# Reading a nanobody interface on a PemK/MazF toxin

The target is a bacterial PemK/MazF family toxin from a type II toxin-antitoxin system. Its binding site combines a helix near the C-terminus with neighbouring strands and loops.

Target sequence: MYNEIFWAYVNFTNRSDGKRRPVLVIRQTETNYVVYRITTKYDNKSDWIKNKYLKISDWKQAGLQRLYWIDTIRPYNLPIVSTSLNYIGRLSDHDLHELMLIITKQS

Starting binder, a 117-residue nanobody: QLQLVESGGGLVQAGGSLRLSCTASGSAFAMGWFRQGPGKEREFVASIIVSNGRTYYVDSVKGRFTISRDNAKNTLYLQMNSLKSEDTAVYYCAAFRIANGHLTVHWGKGTRVTVSS

Here is the predicted structure of the unmutated complex.
């Protein structure tokens, strides 16, 4: 689960299906998916924020259509009852290892 | 609070071997070894993914060090062979966990390895 990427669609938001977001699911509780957001919005971020973003170098292998970053600053809770997850793929071993190294720098 | 207890450090001649152990009081999705030499920054040595056993090594230790884990004992090992003076460092066990909704790193207190020429 923690290396798997999904399209997340939240049924109770005012956003339609066009508002789907890719996420990295890091665990599941009884009531929530716990996720990191995945985004293309990197270039306008501060250097501090950029240091907390993981470039998904092997994005094709992971099932993405373009280059994305994982926002590791904080996870989000998505309610299971109102969230649909559609599988995209999984991080390569290289990208997962780089995620772990980013985590060590934050401590 | 996750507890990590390292052991197995000591003084060894160059070319010798040591085996480090780290026992964790709780679960982690990945574990690893880092080291800090005198006057240097802490550096990555080796890691293992708990779910599938995949390992990673810094280039300078490939072929000499082997990371492994005993799932039943929740214990991480680092077998260090062909030790060199540049391997002298305090070795830290690290555990990667999901805590309070975050991916977090927990560190042991370290075990000292000294390699004499």
């Amino acid at each position: 689960m923690y290396n798997e990427i999904f399209w997340a669609y939240v049924n109770f938001t005012n956003r339609s299906d066009g508002k789907r977001r890719p996420v990295l699911v890091i665990r599941q509780t009884e009531t929530n998916y716990v996720v990191y957001r995945i985004t293309t919005k990197y270039d306008n971020k501060s250097d501090w924020i950029k240091n907390k973003y993981l470039k998904i170098s092997d994005w094709k292998q992971a099932g993405l259509q373009r280059l994305y970053w994982i926002d590791t600053i904080r996870p989000y809770n998505l309610p299971i009852v109102s969230t649909s997850l559609n599988y995209i793929g999984r991080l390569s071993d290289h990208d997962l290892h780089e995620l772990m190294l980013i985590i060590t720098k934050q401590s | 609070q996750l507890q990590l207890v390292e052991s197995g450090g000591g003084l060894v001649q160059a070319g010798g071997s040591l085996r480090l152990s780290c026992t964790a009081s709780g679960s982690a999705f990945a574990m690893g070894w880092f080291r800090q030499g005198p006057g240097k920054e802490r550096e990555f040595v080796a890691s293992i993914i708990v779910s599938n056993g995949r390992t990673y090594y810094v280039d300078s230790v490939k072929g000499r060090f082997t990371i492994s884990r005993d799932n039943a004992k929740n214990t991480l090992y680092l077998q260090m062979n062909s030790l060199k003076s540049e391997d002298t460092a305090v070795y830290y066990c690290a555990a990667f966990r999901i805590a309070n909704g975050h991916l977090t790193v927990h560190w042991g207190k370290g075990t000292r390895v000294t390699v004499s020429s």

Numbering runs sequentially along each chain and follows no antibody scheme. The target helix presents polar D93, H94, H97 and T104 among hydrophobic L96, L99, M100, L101 and I103. The target's strands add L24, I26 and Y36, and its loops add Y2 and P75.

All structures and binding outcomes here are computed, and none has been measured. Each step makes one or two swaps in the template, the best design so far, and is judged against it.

## Along the target helix

Q: Is the I49L/F96I variant better, worse or tied?

A: Worse, by prediction. In the template, binder I49 and F96 both rest on target M100, and F96 also meets target T104. Both swaps stay hydrophobic but change shape, which may spoil the fit. The variant cannot be placed reliably, so its contacts are unknown, and neither swap can be singled out.

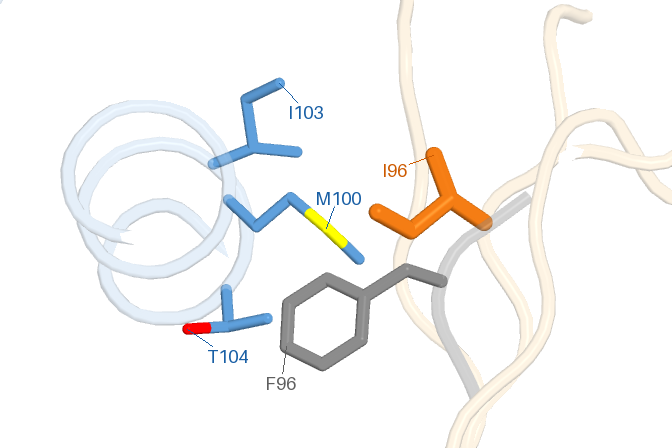
F96I beside target M100, I103 and T104, with the old side chain in gray, the new one in orange and target residues in blue. These views use one predicted model apiece and draw its polar contacts as dashes; some don't hold up in repeat predictions, and the text doesn't count them.

Q: Does R54K weaken binding?

A: No, predicted binding looks unaffected. Binder R54 lies against target D93 and forms a salt bridge with it. Lysine keeps the contact without the bridge, suggesting that the bridge adds little. The template stays.

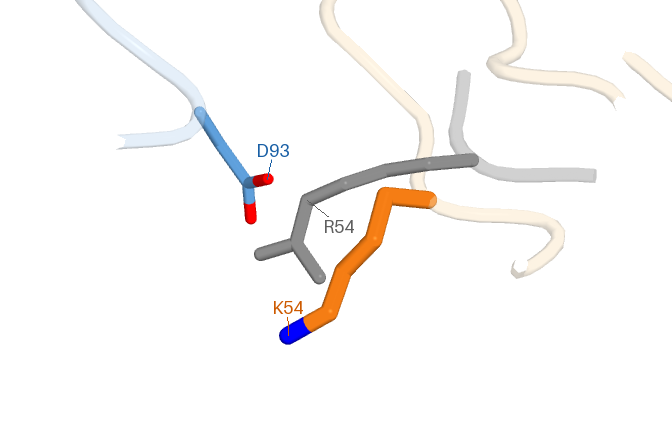
R54K beside target D93.

Q: Would F96K/I98D help or hurt the interaction?

A: It is predicted to hurt badly, and is dropped. The swaps put charges where binder F96 covers target M100 and T104 and binder I98 meets target I26. Burying charge against a largely nonpolar surface is a plausible cost, though the variant has no dependable pose to confirm it.

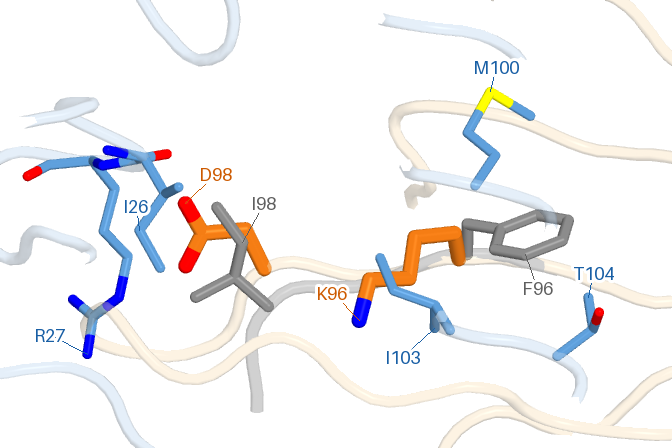
F96K/I98D laid onto the earlier design's pose, with target I26, R27, M100, I103 and T104.

Q: Is F29Y likely to improve, impair or maintain binding?

A: It likely maintains it in the model, so F29 stays. With a hydroxyl added, the binder's ring keeps target M100 and trades target Y2 for L96. Binder L103 also loses target L99, but the rearrangement has little net effect.

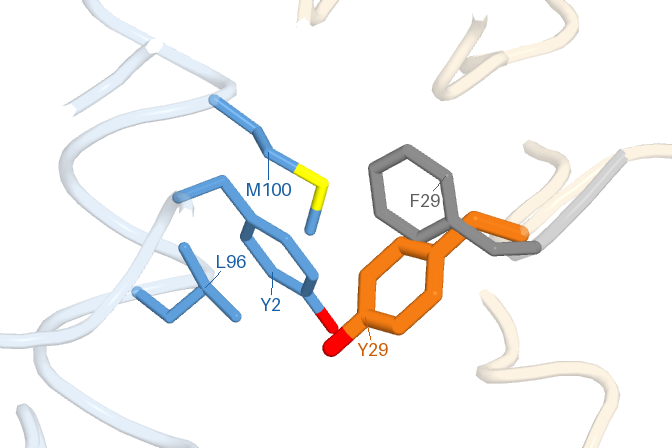
F29Y with target Y2, L96 and M100, the old binder laid onto the new pose.

Q: How should the binder's T104S swap be tagged: better, worse or tie?

A: Better, as computed, and S104 joins the template. Threonine and serine both only graze target I103, so the local contacts do not explain the gain. Elsewhere, binder Y56 now rests on target H94 and hydrogen-bonds to its backbone. Losing the methyl group may let the binder settle differently.

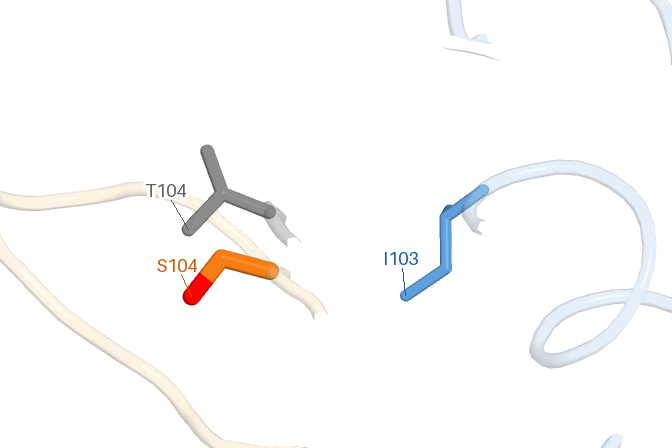
Binder T104S beside target I103.

Q: Does F29L/Y56R weaken binding?

A: Yes, it is predicted to, and both swaps are dropped. Binder L29 keeps target Y2 but loses M100. Binder Y56 lies along target D93, H94 and H97, hydrogen-bonding to the backbone of the first two, whereas arginine keeps only H97 and adds a salt bridge to target E98.

Binder F44 and F96 lose target H97 and T104, respectively. Binder I49 gains target D93 and H97, and the backbone of binder L103 bonds to target Y36. These gains apparently fall short, but the cost cannot be assigned to either swap.

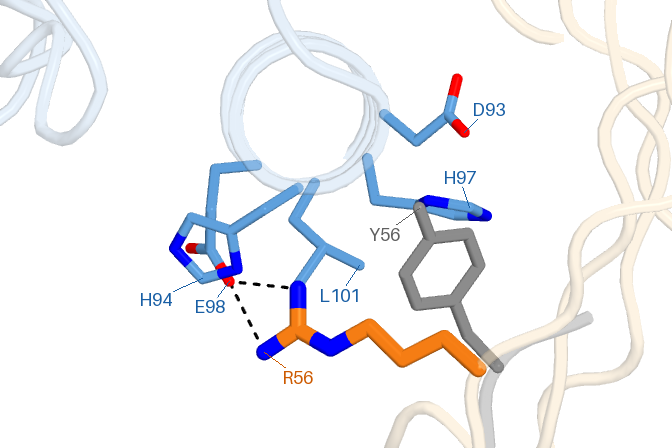
Y56R among target D93, H94, H97, E98 and L101.

## The binder loops, the strand patch and target D93

Q: Would S51A help or hurt?

A: Neither, really, in the prediction, so S51 stays. Binder S51 only brushes target Y2, and alanine makes no lasting contact, so the hydroxyl seems dispensable. Binder I49 gains target D93 and binder L103 gains a backbone hydrogen bond to target Y36, without evident benefit.

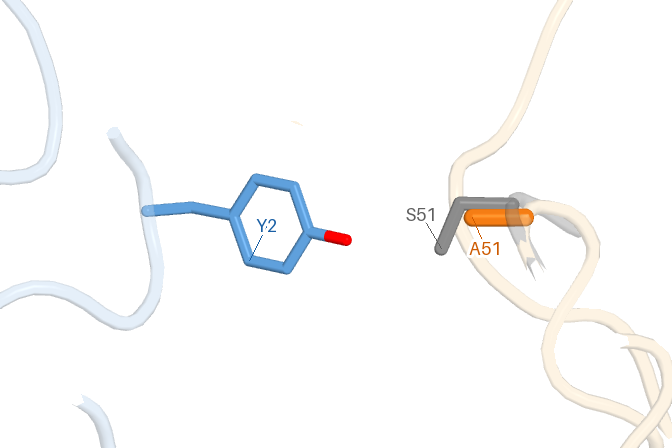
S51A near target Y2.

Q: Should N52S/L103F improve, impair or maintain binding?

A: It is expected to improve it, and both swaps enter the template. Binder S52 keeps asparagine's hydrogen bond to target D93. Binder F103 keeps leucine's contacts with target I26, Y36, L99 and I103, reaches target L24, and bonds through its backbone to Y36. Binder F29 and I49 also gain target L96 and D93, respectively.

The larger ring may better fill the hydrophobic patch between strands and helix, although this step does not separate the two swaps.

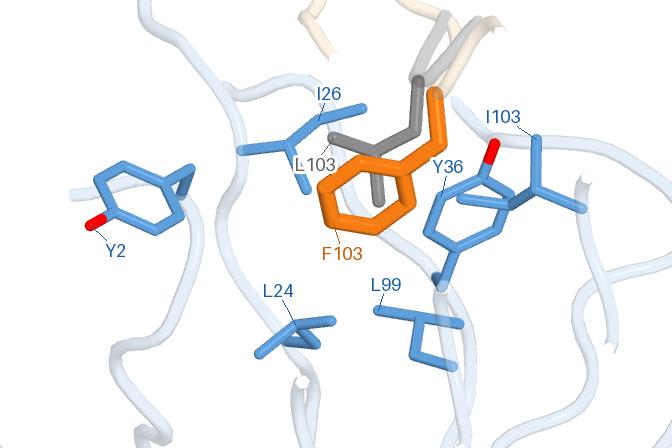
Binder L103F among target Y2, L24, I26, Y36, L99 and I103.

Q: Is H102D better, worse or a tie?

A: A predicted tie, so H102 stays. Aspartate keeps the binder's contact with target P75 and adds a hydrogen bond to target Y36, while binder I98 loses target I26. The gain and loss may cancel.

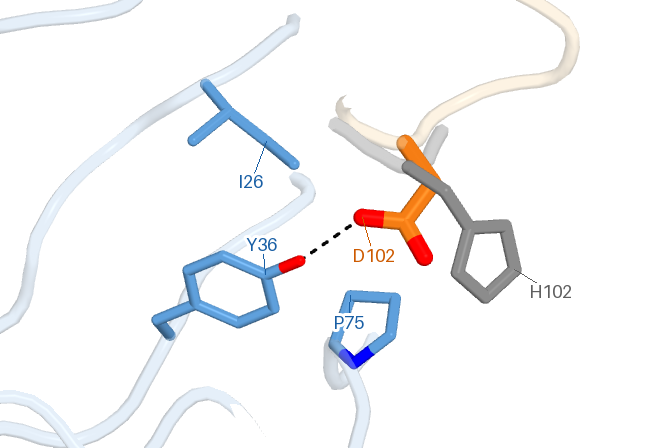
H102D with target I26, Y36 and P75.

Q: Does A28S weaken binding?

A: No, modelled binding is about the same, and A28 stays. Neither side chain touches the target consistently, so the added hydroxyl has no obvious partner there. Binder Y56 stops resting on target D93, at no apparent cost.

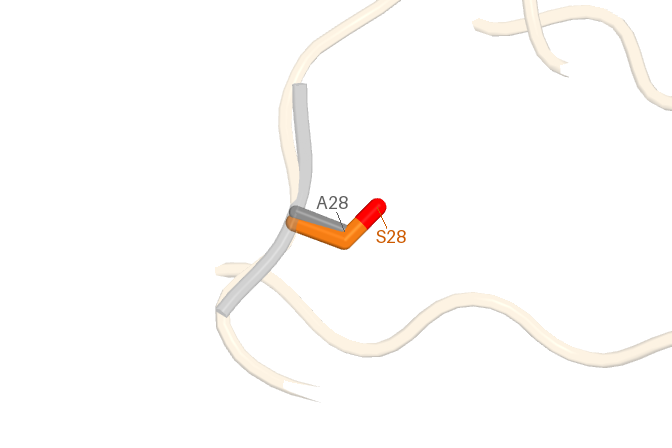
A28S, with no target residue close enough to be drawn.

Q: Would R54N/F103V help or hurt the interaction?

A: It is predicted to hurt greatly, and is dropped. Binder N54 replaces arginine's contact with target D93 by a hydrogen bond. Binder V103 keeps only target I103, giving up target L24, I26, Y36 and L99 along with the backbone hydrogen bond.

Binder F96 and V105 also lose target I103, and binder I98 loses target I26, though binder F29 gains target M100. Valine seems too short for the patch, but this step alone cannot clear R54N.

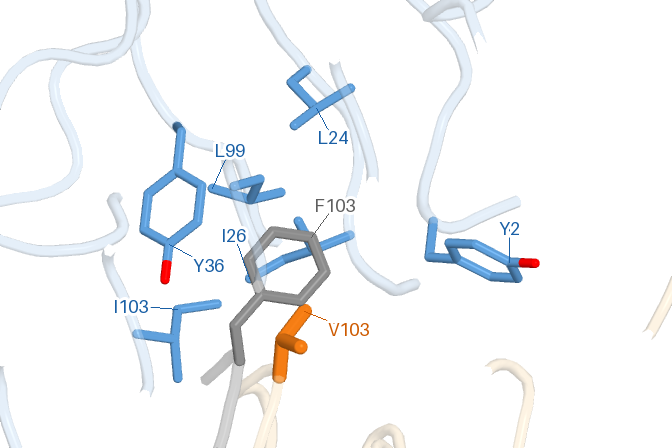
Binder F103V with target Y2, L24, I26, Y36, L99 and I103.

Q: Is S51Y likely to improve, impair or maintain binding?

A: It likely maintains it, by computation, so S51 stays. Tyrosine exchanges serine's glancing contact with target Y2 for a hydrogen bond to target D93. Such bonds often gain little at an interface edge, where water competes for the same groups.

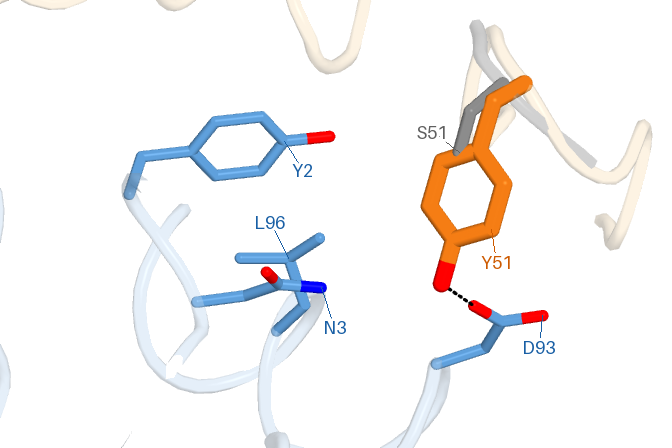
S51Y with target Y2, N3, D93 and L96.

Q: Which tag suits F103Y: better, worse or tie?

A: Tie, in the model, and F103 stays. Binder Y103 covers the same patch and also touches target Y2. It bonds to the backbone of Y2, while the bond to target Y36 disappears. The shared aromatic ring appears to matter more than the choice of hydrogen bond.

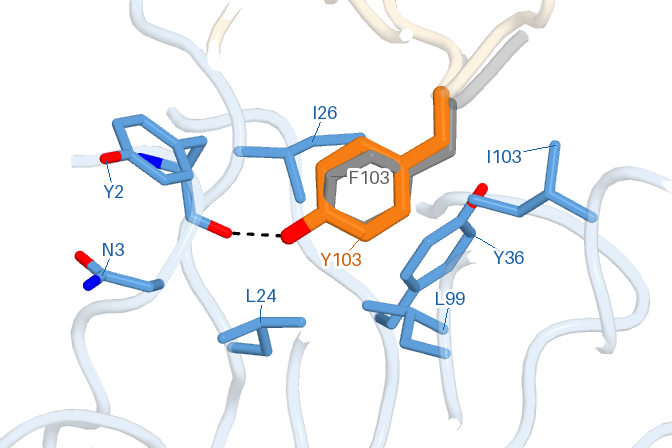
Binder F103Y among target Y2, L24, I26, Y36, L99 and I103.

Q: Does R54F weaken binding?

A: Yes, predicted binding falls, so R54 stays. Both side chains lie against target D93, and the contacts alone do not explain the difference. A nonpolar ring may be a poorer neighbour for that carboxylate than a polar side chain.

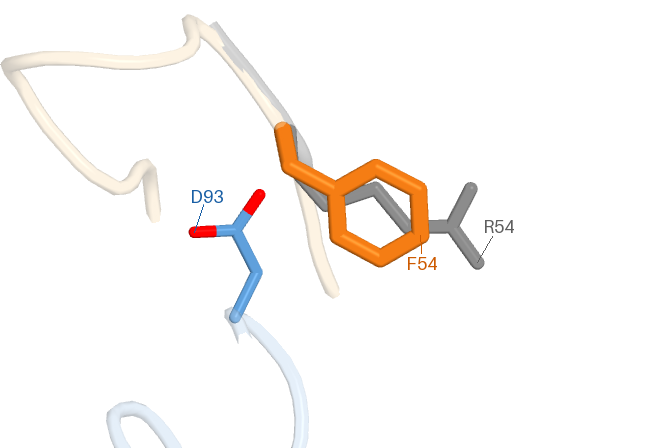
R54F beside target D93.

## The strand patch and the helix's C-terminal turn

Q: Would F103K/V105T help or hurt?

A: It is predicted to hurt severely, and the pair is dropped. In the template, binder F103 fills the hydrophobic patch and binder V105 rests on target I103 and T104. No trustworthy pose emerges for the variant. A charge in the patch could be costly, but this step cannot divide the effect between the swaps.

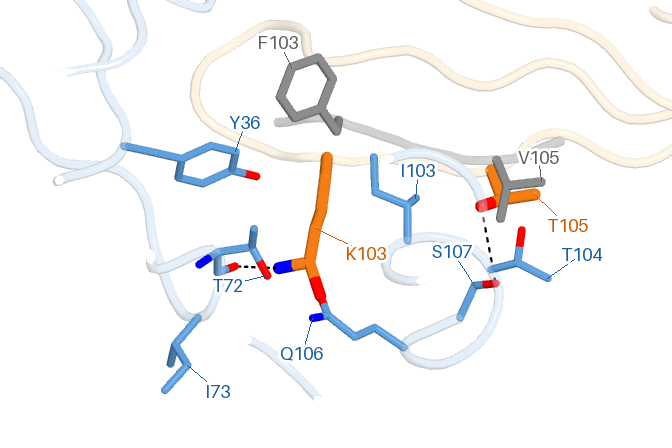
Binder F103K/V105T with target residues including Y36, I103, T104 and S107.

Q: Should R54N/F103Y improve, impair or maintain binding?

A: It is expected to maintain it, leaving the template unchanged. Binder N54 touches and hydrogen-bonds to target D93, while binder Y103 covers the patch and bonds to the backbone of target Y2. Binder F29 gains target M100, and binder F96 loses target I103.

This variant differs from R54N/F103V only at binder position 103, which points to valine as the source of that earlier loss.

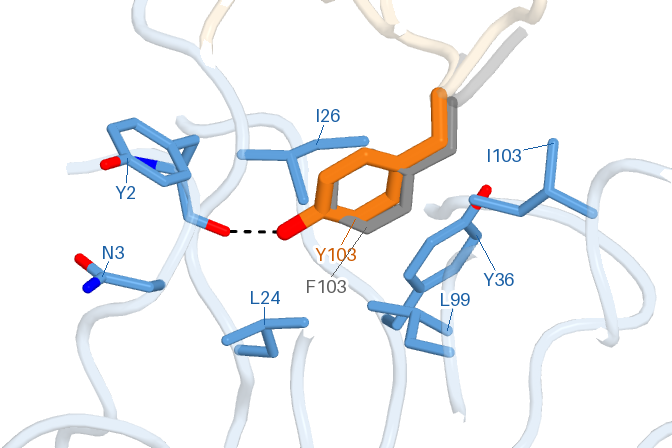
Binder F103Y with target Y2, N3, L24, I26, Y36, L99 and I103.

Q: Is V105T alone better, worse or a tie?

A: Far better, by prediction, and T105 joins the template. Threonine resembles valine in shape but replaces a methyl with a hydroxyl. It gives up target I103, stays against target T104 and hydrogen-bonds to it. Binder F96 trades target T104 for L99, and binder F29 loses target L96.

Pairing the target's threonine with a polar partner may explain the gain. The result also implicates lysine in the F103K/V105T loss.

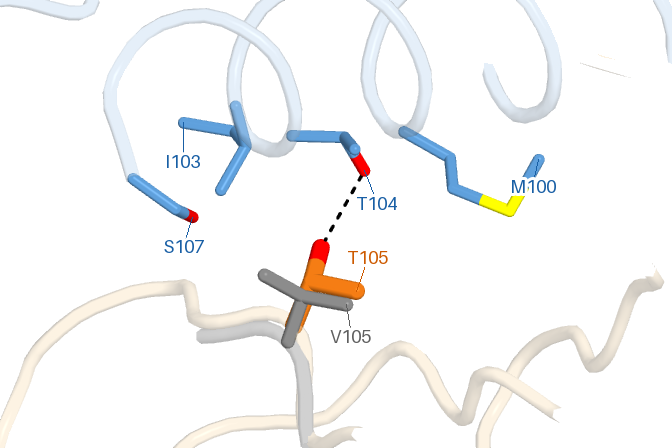
Binder V105T with target M100, I103, T104 and S107.

## The whole interface

The best design overall carries N52S/L103F/T104S/V105T. It is predicted to bind far better than the start, and its interface is modelled with confidence.

Final sequence: QLQLVESGGGLVQAGGSLRLSCTASGSAFAMGWFRQGPGKEREFVASIIVSSGRTYYVDSVKGRFTISRDNAKNTLYLQMNSLKSEDTAVYYCAAFRIANGHFSTHWGKGTRVTVSS

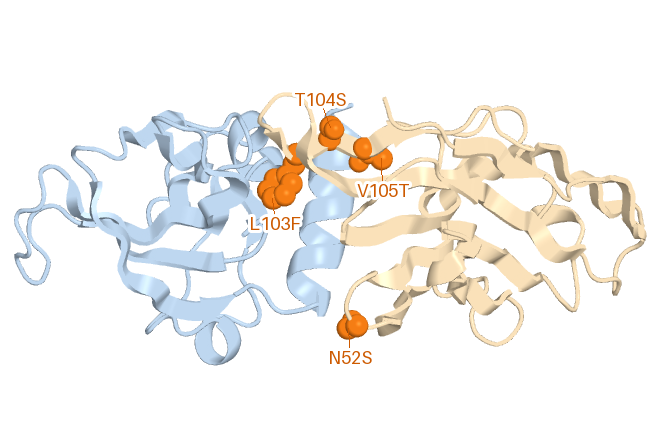
The final complex, with the target in pale blue, the binder in pale orange and side chains that differ from the start as orange spheres.

The predictions favor a hydrophobic core with polar partners at both ends of the target helix. Binder position 103 suits phenylalanine or tyrosine, spanning target L24, I26, Y36, L99 and I103. Nearby, binder F96 covers target L96, L99, M100 and I103, and binder I98 meets target Y2 and I26. Binder I49 and Y56 line the helix around target D93 and H97. These four residues seem worth keeping, although each is changed only in paired swaps.

At one end of the helix, the models favor threonine at binder 105, hydrogen-bonded to target T104, with serine at binder 104. At the other, they favor polar side chains at binder 52 and 54 beside target D93, with no salt bridge required. Binder 28, 51 and 102 tolerate the swaps tried, and binder 29 accepts either phenylalanine or tyrosine.

The predictions argue against valine or lysine at binder 103, phenylalanine at binder 54, and charges at binder 96 and 98 together. They also disfavor I49L/F96I and F29L/Y56R, both of which remove aromatic rings facing the target helix.